The starting design was a 126-residue nanobody directed against an amino acid-binding protein from a PVC group bacterium. Both chains are numbered sequentially, without antibody numbering conventions.

Target sequence: MNNIRQLSVFLENRPGHLGQVCRALAGAGINIVTMTLADTTEFGIIRLIIREWREAKDILERAGFTVKATDVLAIEVADEPGGLEAVLRTAAGAGLSVEYMYAFARGTGNKAMIVICFDDPAAAAAALRTAGAGVISAEEFYSEKQK

Starting nanobody: QVQLQESGGGLVQAGGSLRLSCAASGSLRGILLRGWYRQAPGKEREFVAGILPFGIIKYADSVKGRFTISRDNAKNTVYLQMNSLKPEDTAVYYCAVEAEEFTLSKSLSLNVYYYWGQGTQVTVSS

The predicted pose of the binder on its target:
Amino acid sequence: MNNIRQLSVFLENRPGHLGQVCRALAGAGINIVTMTLADTTEFGIIRLIIREWREAKDILERAGFTVKATDVLAIEVADEPGGLEAVLRTAAGAGLSVEYMYAFARGTGNKAMIVICFDDPAAAAAALRTAGAGVISAEEFYSEKQK
Amino acid sequence: QVQLQESGGGLVQAGGSLRLSCAASGSLRGILLRGWYRQAPGKEREFVAGILPFGIIKYADSVKGRFTISRDNAKNTVYLQMNSLKPEDTAVYYCAVEAEEFTLSKSLSLNVYYYWGQGTQVTVSS
């Protein structure tokens, strides 16, 4: 399974909540590989990718946050027009839906790294690998620092 | 491109119940919130109840235990069951959908879009 675990942390949009999340993880010596915030009018959804995701989840739950884990795919795409579109076309052809996505890093060379949440991560990984897409394993993902 | 159609408002005596419905059409990808806000005369719009990703449900403190939000995904509809209504619940109730969409140009961009219904009046008499 090449899927990466993402944590979604749910909180009201109030001053200091993001800082509280960061302090809880830093206090445990846990590094955040990437963090993305999606805001609603009243709530924030913080998406975290962390190597030690099980420990991070426990820490944040004990701190009073609602946390959910889900599988996502890390996919290398050509950093040029059409690169992402080709991946999305393959997924649509396989009947898969993208729930959301975000850029993680610019990648090395002419490649970009995109994190995508599909409705069926296992089916998405299989379809994309068959089509020759650059699905990155969790081991490979965490062995390369992304900035 | 999300269009919201509300129904179920009206006049009710204190202690009574109403059920609001909000049907959505159009693309429902990237949903961050489906829910309800309300606005009483002379007050700011306030959150009432919402469904976040993973089926997480949130309520305003003022309605906890009295209101229940639910959804029927087959009909793309969200419901608000309002029980034990009080005169303080009198307001225009708005259905809301808040969603993210990615825009690709030179780089991947994230945008959050806000969709609102026209509102339905709920009046609770003493």

The nanobody lay across the target's strands and adjoining loops. Its CDR2 residues Leu52, Pro53, Phe54 and Ile56 clustered around target Phe10, while framework Tyr37 and Phe47 met the target loop from Thr41 to Phe43. In CDR3, Glu100 formed a salt bridge with target Arg47, and Phe102 and Leu108 rested against the strand bearing target Met101. All structures and effects on binding described here were computed, and none has been tested by experiment. Each mutant was compared with the baseline, the best design up to that point.

## Mutant 1: G30F, L52I, P53S

Together, G30F in CDR1 and L52I and P53S in CDR2 were predicted to be severely damaging. No reliable binding arrangement emerged. Leu52 and Pro53 had both covered target Phe10, so branching one differently and making the other polar may have disrupted this patch, although the bulky Phe30 could also have been responsible.

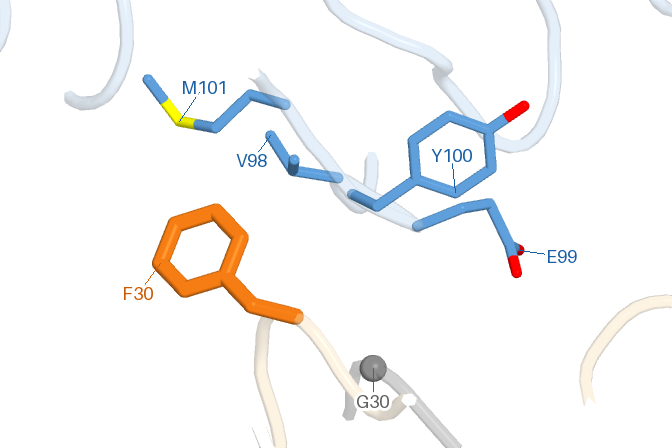
G30F near target Val98 to Met101, with the old side chain in gray, the new one in orange and target residues in blue. Each close-up shows one of several predicted models, with close polar atoms joined by dashes; the text follows the consensus of the predictions, so the two can differ.

## Mutant 2: E100R, F102V, L108F

The CDR3 substitutions E100R, F102V and L108F were expected to reduce affinity sharply. The mutant could not be placed with confidence. Arg100 put a positive charge where glutamate had paired with target Arg47, a plausible source of repulsion, but both side chains flanking target Met101 changed size as well.

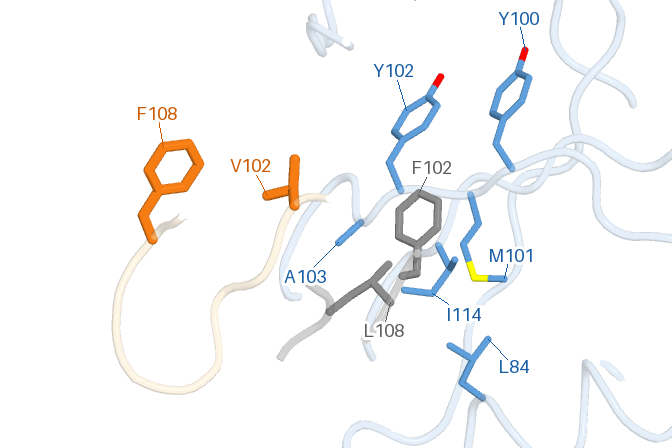
L108F and F102V laid onto the earlier pose, near target Leu84 and Tyr100 to Ala103.

## Mutant 3: E98Q

E98Q in CDR3 was predicted to be tolerated, with essentially no change in affinity. Glu98 had hydrogen-bonded to the side chain and backbone of target Thr41, whereas glutamine only grazed Thr40 and Thr41. Those bonds therefore appeared dispensable. The baseline was retained.

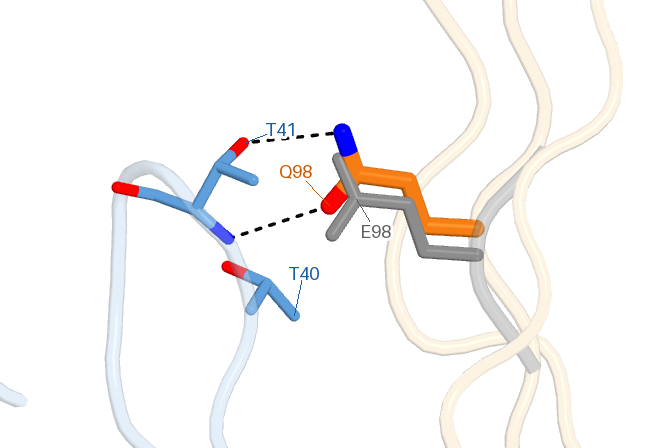
E98Q beside target Thr40 and Thr41.

## Mutant 4: F54E, K58L, V112H

A large loss of affinity was predicted for F54E and K58L in CDR2 with V112H in CDR3. The model gave no dependable complex. Phe54 had lain against target Phe10, Lys68 and Thr70, and exchanging its ring for a carboxylate was a likely cause. Lys58 had met target Phe43, while Val112 had scarcely reached Asp39.

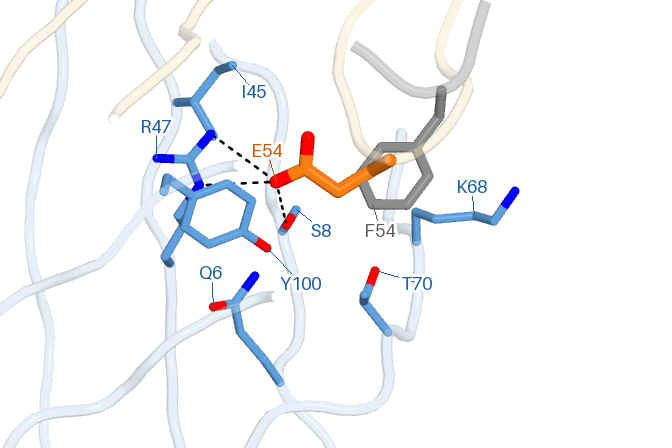
F54E among target Ser8, Ile45, Arg47, Lys68 and Thr70.

## Mutant 5: L52E

On its own, L52E in CDR2 was predicted to be highly damaging. Leucine had nestled against target Phe10 and Phe43, and with glutamate no convincing pose remained. Burying a charge against two aromatic rings would cost its hydration without supplying a partner, which probably explained the result.

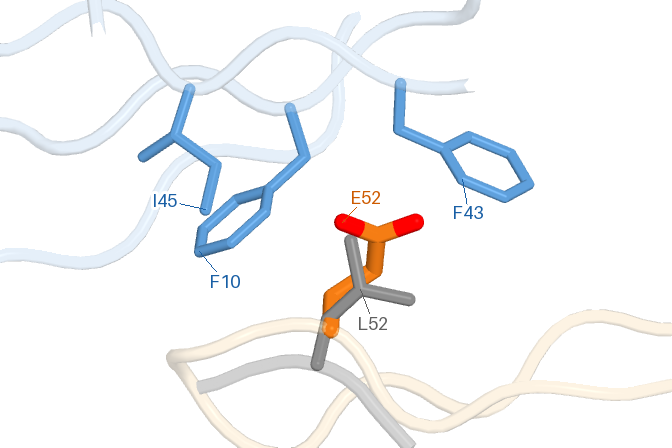
L52E laid onto the earlier pose, with target Phe10, Phe43 and Ile45.

## Mutant 6: L32R

Affinity was expected to fall steeply with L32R in CDR1. Leu32 had fitted against target Ala38 and Thr40, but the mutant's position was uncertain. A long cation presumably suited this compact site poorly, especially with target Arg47 nearby.

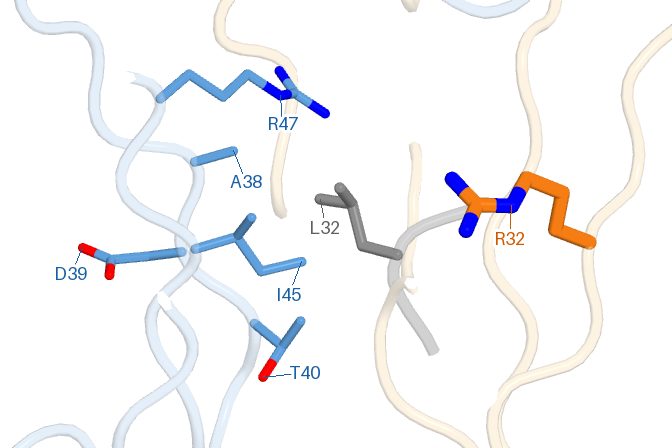
L32R laid onto the earlier pose, near target Ala38, Thr40 and Arg47.

## Mutant 7: L52A, I56F, F102Y

Combining L52A and I56F in CDR2 with F102Y in CDR3 was predicted to be very damaging. No trustworthy interface could be modelled. Shrinking Leu52 while enlarging Ile56 may have spoiled their shared fit around target Phe10. The effect of the new hydroxyl on binder residue 102, beside target Met101, could not be separated.

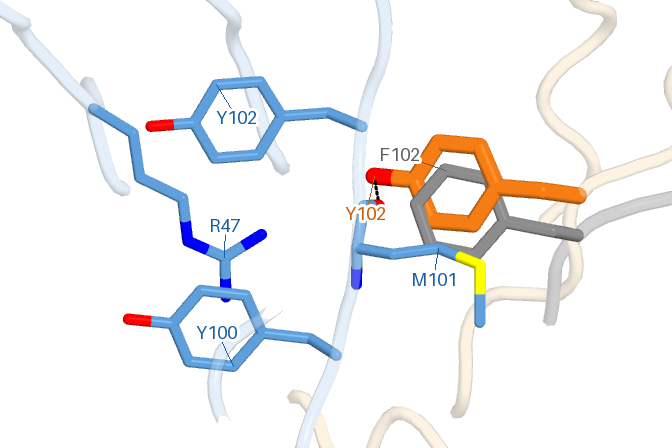
F102Y near target Arg47, Tyr100, Met101 and Tyr102.

## Mutant 8: A99K

A99K in CDR3 was expected to enhance affinity, and the mutant became the baseline. Neither alanine nor lysine touched the target consistently, so direct contacts did not explain the gain. Elsewhere, binder Arg29 came against target Ser97, and binder Phe102 exchanged target Tyr100 for Leu88, hinting at an indirect adjustment of the loops.

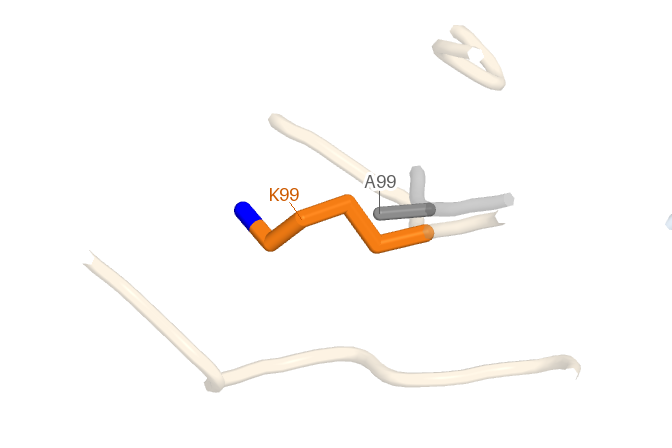
A99K, with no target residue close enough to be drawn.

## Mutant 9: R29N, F102Y, L110R

R29N in CDR1 with F102Y and L110R in CDR3 was predicted to be advantageous, and all three were carried forward. Asn29 hydrogen-bonded to the backbone of target Val98, replacing arginine's bond to Ser97. Binder Tyr102 lay against target Tyr100 and Met101 and added a hydrogen bond to the Met101 backbone. Where Leu110 had only brushed target Met101, Arg110 reached Ala38, despite approaching the like-charged Arg47. The new backbone bonds may have anchored the loops, but no substitution could be credited individually.

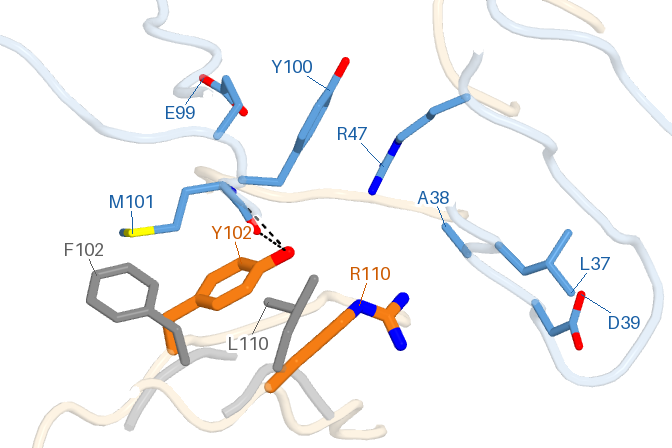
F102Y and L110R near target Ala38, Arg47, Tyr100 and Met101.

## Mutant 10: N29R, L52A, K58L

The CDR1 reversion N29R, with L52A and K58L in CDR2, was expected to reduce affinity. Arg29 gave up the bond to target Val98 for salt bridges with Glu99 and Asp119. Ala52 kept target Phe43 but lost Phe10, and Leu58 touched both rings while forfeiting lysine's salt bridge with target Glu12. The new ion pairs apparently could not offset the losses, which included looser CDR2 packing.

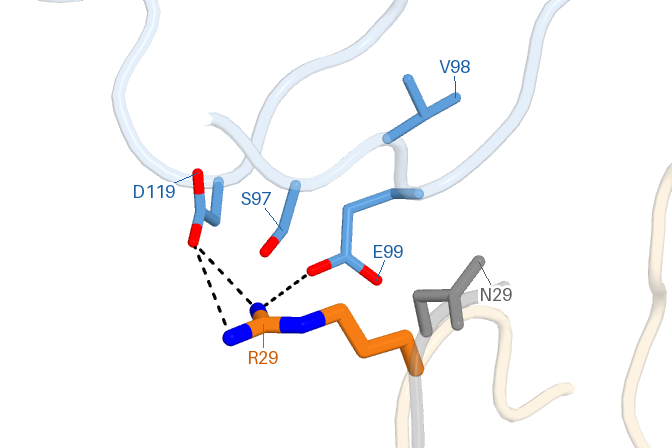
N29R with target Ser97, Val98, Glu99 and Asp119.

## Mutant 11: G30R, I56Y, L108F

G30R, I56Y and L108F, one in each CDR, were predicted to be strongly damaging. Tyr56 kept isoleucine's partners, and Phe108 extended from target Met101 to Leu84 and Tyr102. However, Arg30 lacked glycine's backbone hydrogen bond to target Glu99, and neighboring Asn29 lost its bond to Val98. Displacement of CDR1 may have outweighed the added aromatic contact.

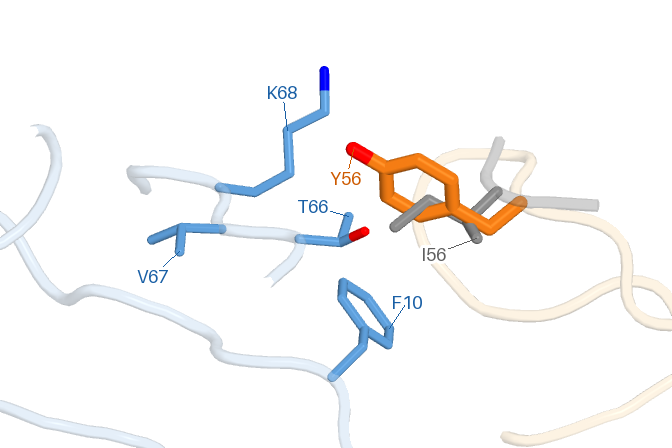
I56Y beside target Phe10, Thr66 and Lys68.

## Mutant 12: N29R, Y102F, R110P

Predicted affinity dropped greatly with N29R in CDR1 and Y102F and R110P in CDR3. The reversions removed the hydrogen bonds to the backbones of target Val98 and Met101, and Pro110 lost arginine's contact with Ala38. This supported the value of the earlier trio, although proline may also have distorted CDR3.

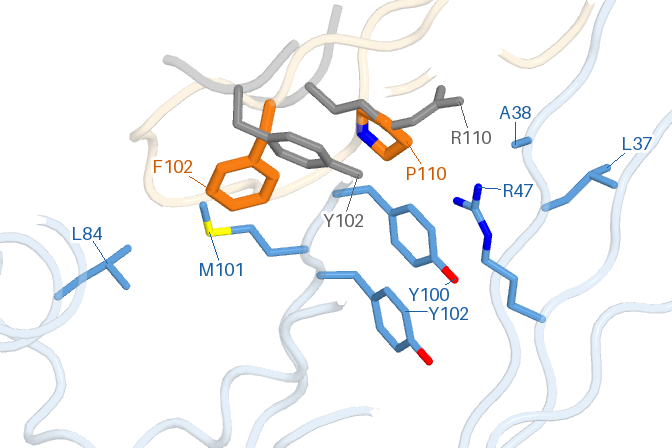
Y102F and R110P near target Ala38, Arg47, Tyr100 and Met101.

## Mutant 13: G30A, L33Y, Y114R

G30A and L33Y in CDR1, with Y114R in CDR3, were expected to reduce affinity substantially. Ala30 preserved the backbone bond to target Glu99, Tyr33 newly reached target Glu42 and Phe43, and Arg114 added a salt bridge with Glu42. These gains did not explain the outcome. Binder Pro53 lost target Phe10 and Phe54 lost Thr70, so CDR2 may have been pushed out of place.

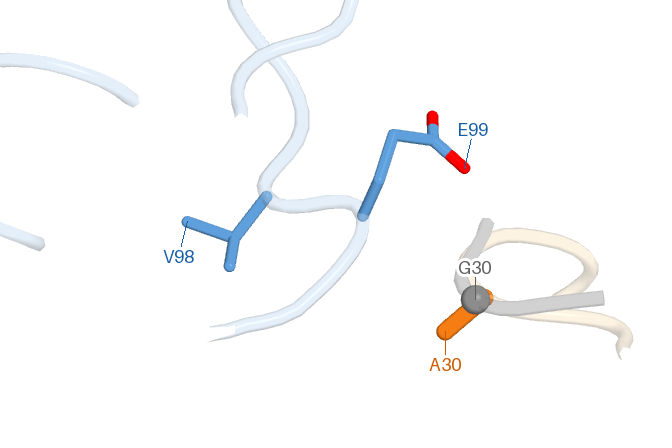
G30A beside target Val98 and Glu99.

## Mutant 14: G30Q, L33S, F54L

The set of G30Q and L33S in CDR1 and F54L in CDR2 was predicted to be severely damaging. Gln30 touched target Glu99 without glycine's backbone bond, and Ser33 met target Phe43. Leu54 spread toward target Ser8, Val9, Ile45 and Thr66 but left Thr70, while Pro53 slipped off Phe10. Broader contact evidently did not ensure a better fit.

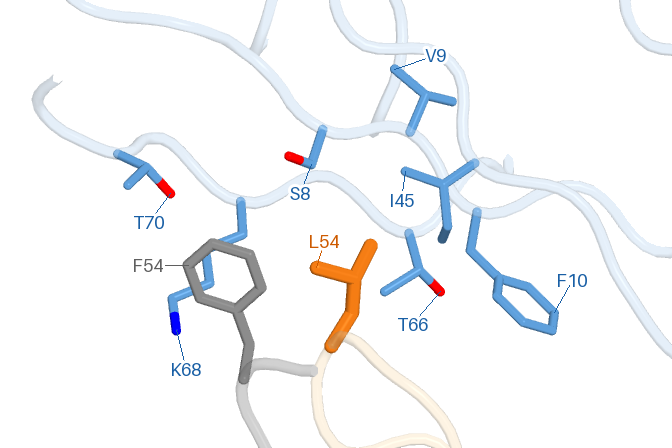
F54L among target Ser8, Phe10, Ile45, Lys68 and Thr70.

## Mutant 15: F54D

F54D alone, in CDR2, was expected to reduce affinity drastically. Aspartate hydrogen-bonded to target Ser8 and stayed against Lys68, but abandoned Phe10 and Thr70. Adjacent Pro53 also lost target Phe10 and Ile45. The aromatic ring thus seemed to support the surrounding nonpolar cluster in a way that a polar bond could not.

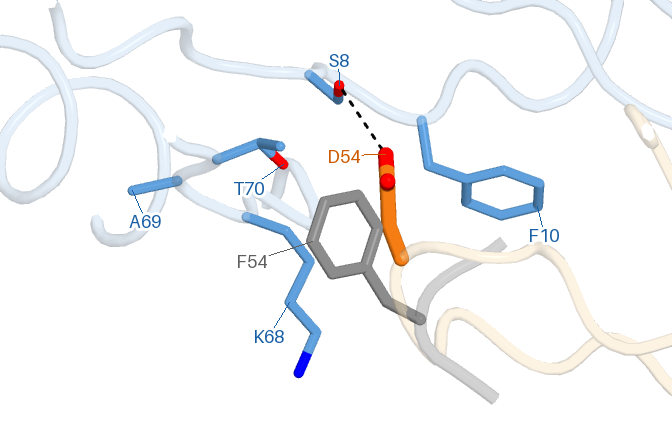
F54D with target Ser8, Phe10, Lys68 and Thr70.

## Mutant 16: L52F

The CDR2 substitution L52F was predicted to be damaging. Whereas leucine had bridged target Phe10 and Phe43, phenylalanine lay against Glu42 and Phe43, and binder Glu98 lost its bond to the target Thr41 backbone. The site probably required leucine's shape as well as its hydrophobicity.

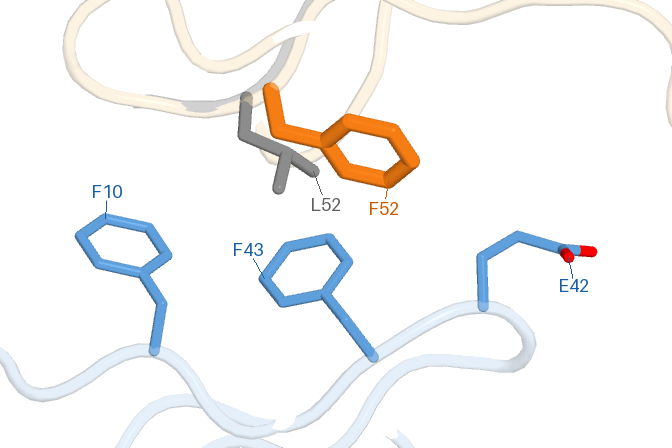
L52F with target Phe10, Glu42 and Phe43.

## Mutant 17: G30L, I31V, F54S

G30L and I31V in CDR1, with F54S in CDR2, were predicted to be highly damaging. No reliable complex was obtained. Ile31 had been marginal, so the likelier causes were loss of the ring against target Phe10 and added bulk where Gly30 bonded to target Glu99.

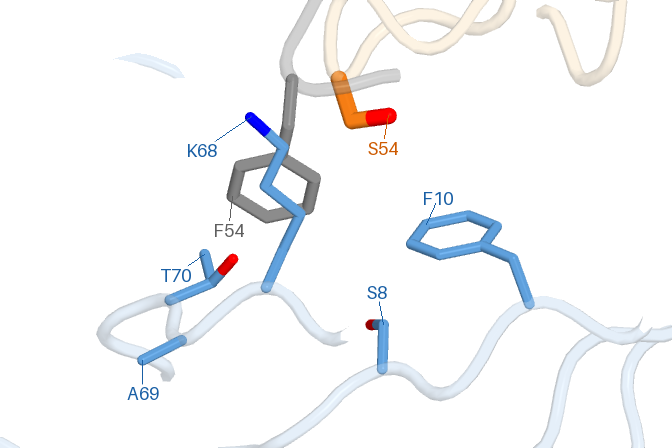
F54S near target Ser8, Phe10, Lys68 and Thr70.

## Mutant 18: K58L, E98H, N111T

K58L in CDR2 with E98H and N111T in CDR3 was expected to enhance affinity, and the mutant was adopted. Leu58 lost lysine's contacts with target Glu12 and Phe43, and residue 111 had no persistent contact before or after. His98 rested on target Thr40 in place of glutamate's bond to the Thr41 backbone, while binder Leu33 and Tyr37 gained contacts with target Glu42. Better seating on this loop was plausible, but the individual contributions remained unresolved.

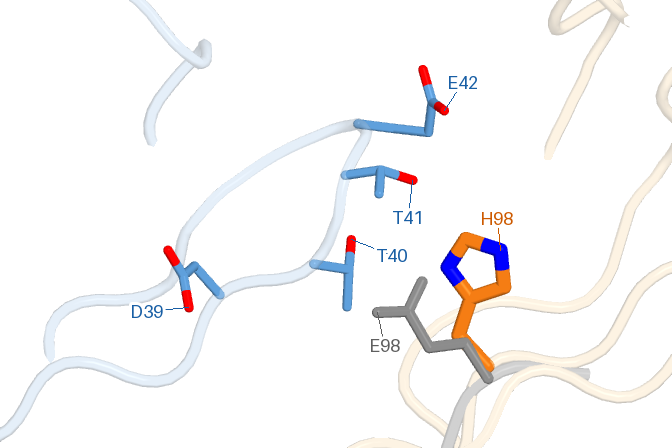
E98H beside target Asp39 to Glu42.

## What the target wants from a binder

Mutant 18 was the best design overall, carrying R29N, K58L, E98H, A99K, F102Y, L110R and N111T. Its predicted binding was far better than that of the starting design, although the interface was modelled with only moderate confidence.

Final nanobody: QVQLQESGGGLVQAGGSLRLSCAASGSLNGILLRGWYRQAPGKEREFVAGILPFGIILYADSVKGRFTISRDNAKNTVYLQMNSLKPEDTAVYYCAVHKEEYTLSKSLSRTVYYYWGQGTQVTVSS

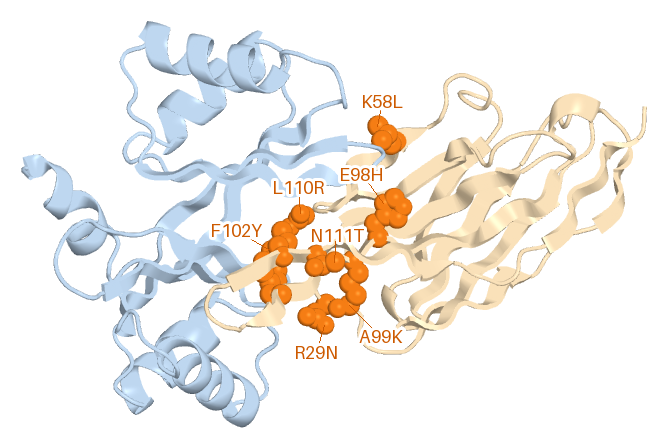
The whole final complex, with the target in pale blue, the binder in pale orange and side chains that differ from the start as orange spheres.

The predictions favored a closely fitted nonpolar cluster around target Phe10 and Phe43, with leucine at binder position 52 and phenylalanine at 54, flanked by Pro53 and Ile56. Binder Leu32 suited the site at target Thr40 far better than arginine did.

Along the target stretch from Val98 to Met101, they favored backbone hydrogen bonds from binder Asn29, Gly30 and Tyr102. Binder Glu100 remained paired with target Arg47, and Leu104 and Leu108 covered target Leu84 and Met101. Support for these positions was less direct, since none was changed alone. Lysine was favored at binder position 99 without a direct contact, while positions 58 and 98 accepted replacement.

The predictions argued against charge at binder positions 32, 52 and 54, against resizing Leu52, and, more tentatively, against any side chain at position 30. Extra salt bridges or broader contacts did not rescue mutants in which the packing around target Phe10 or the backbone bonds had been disturbed.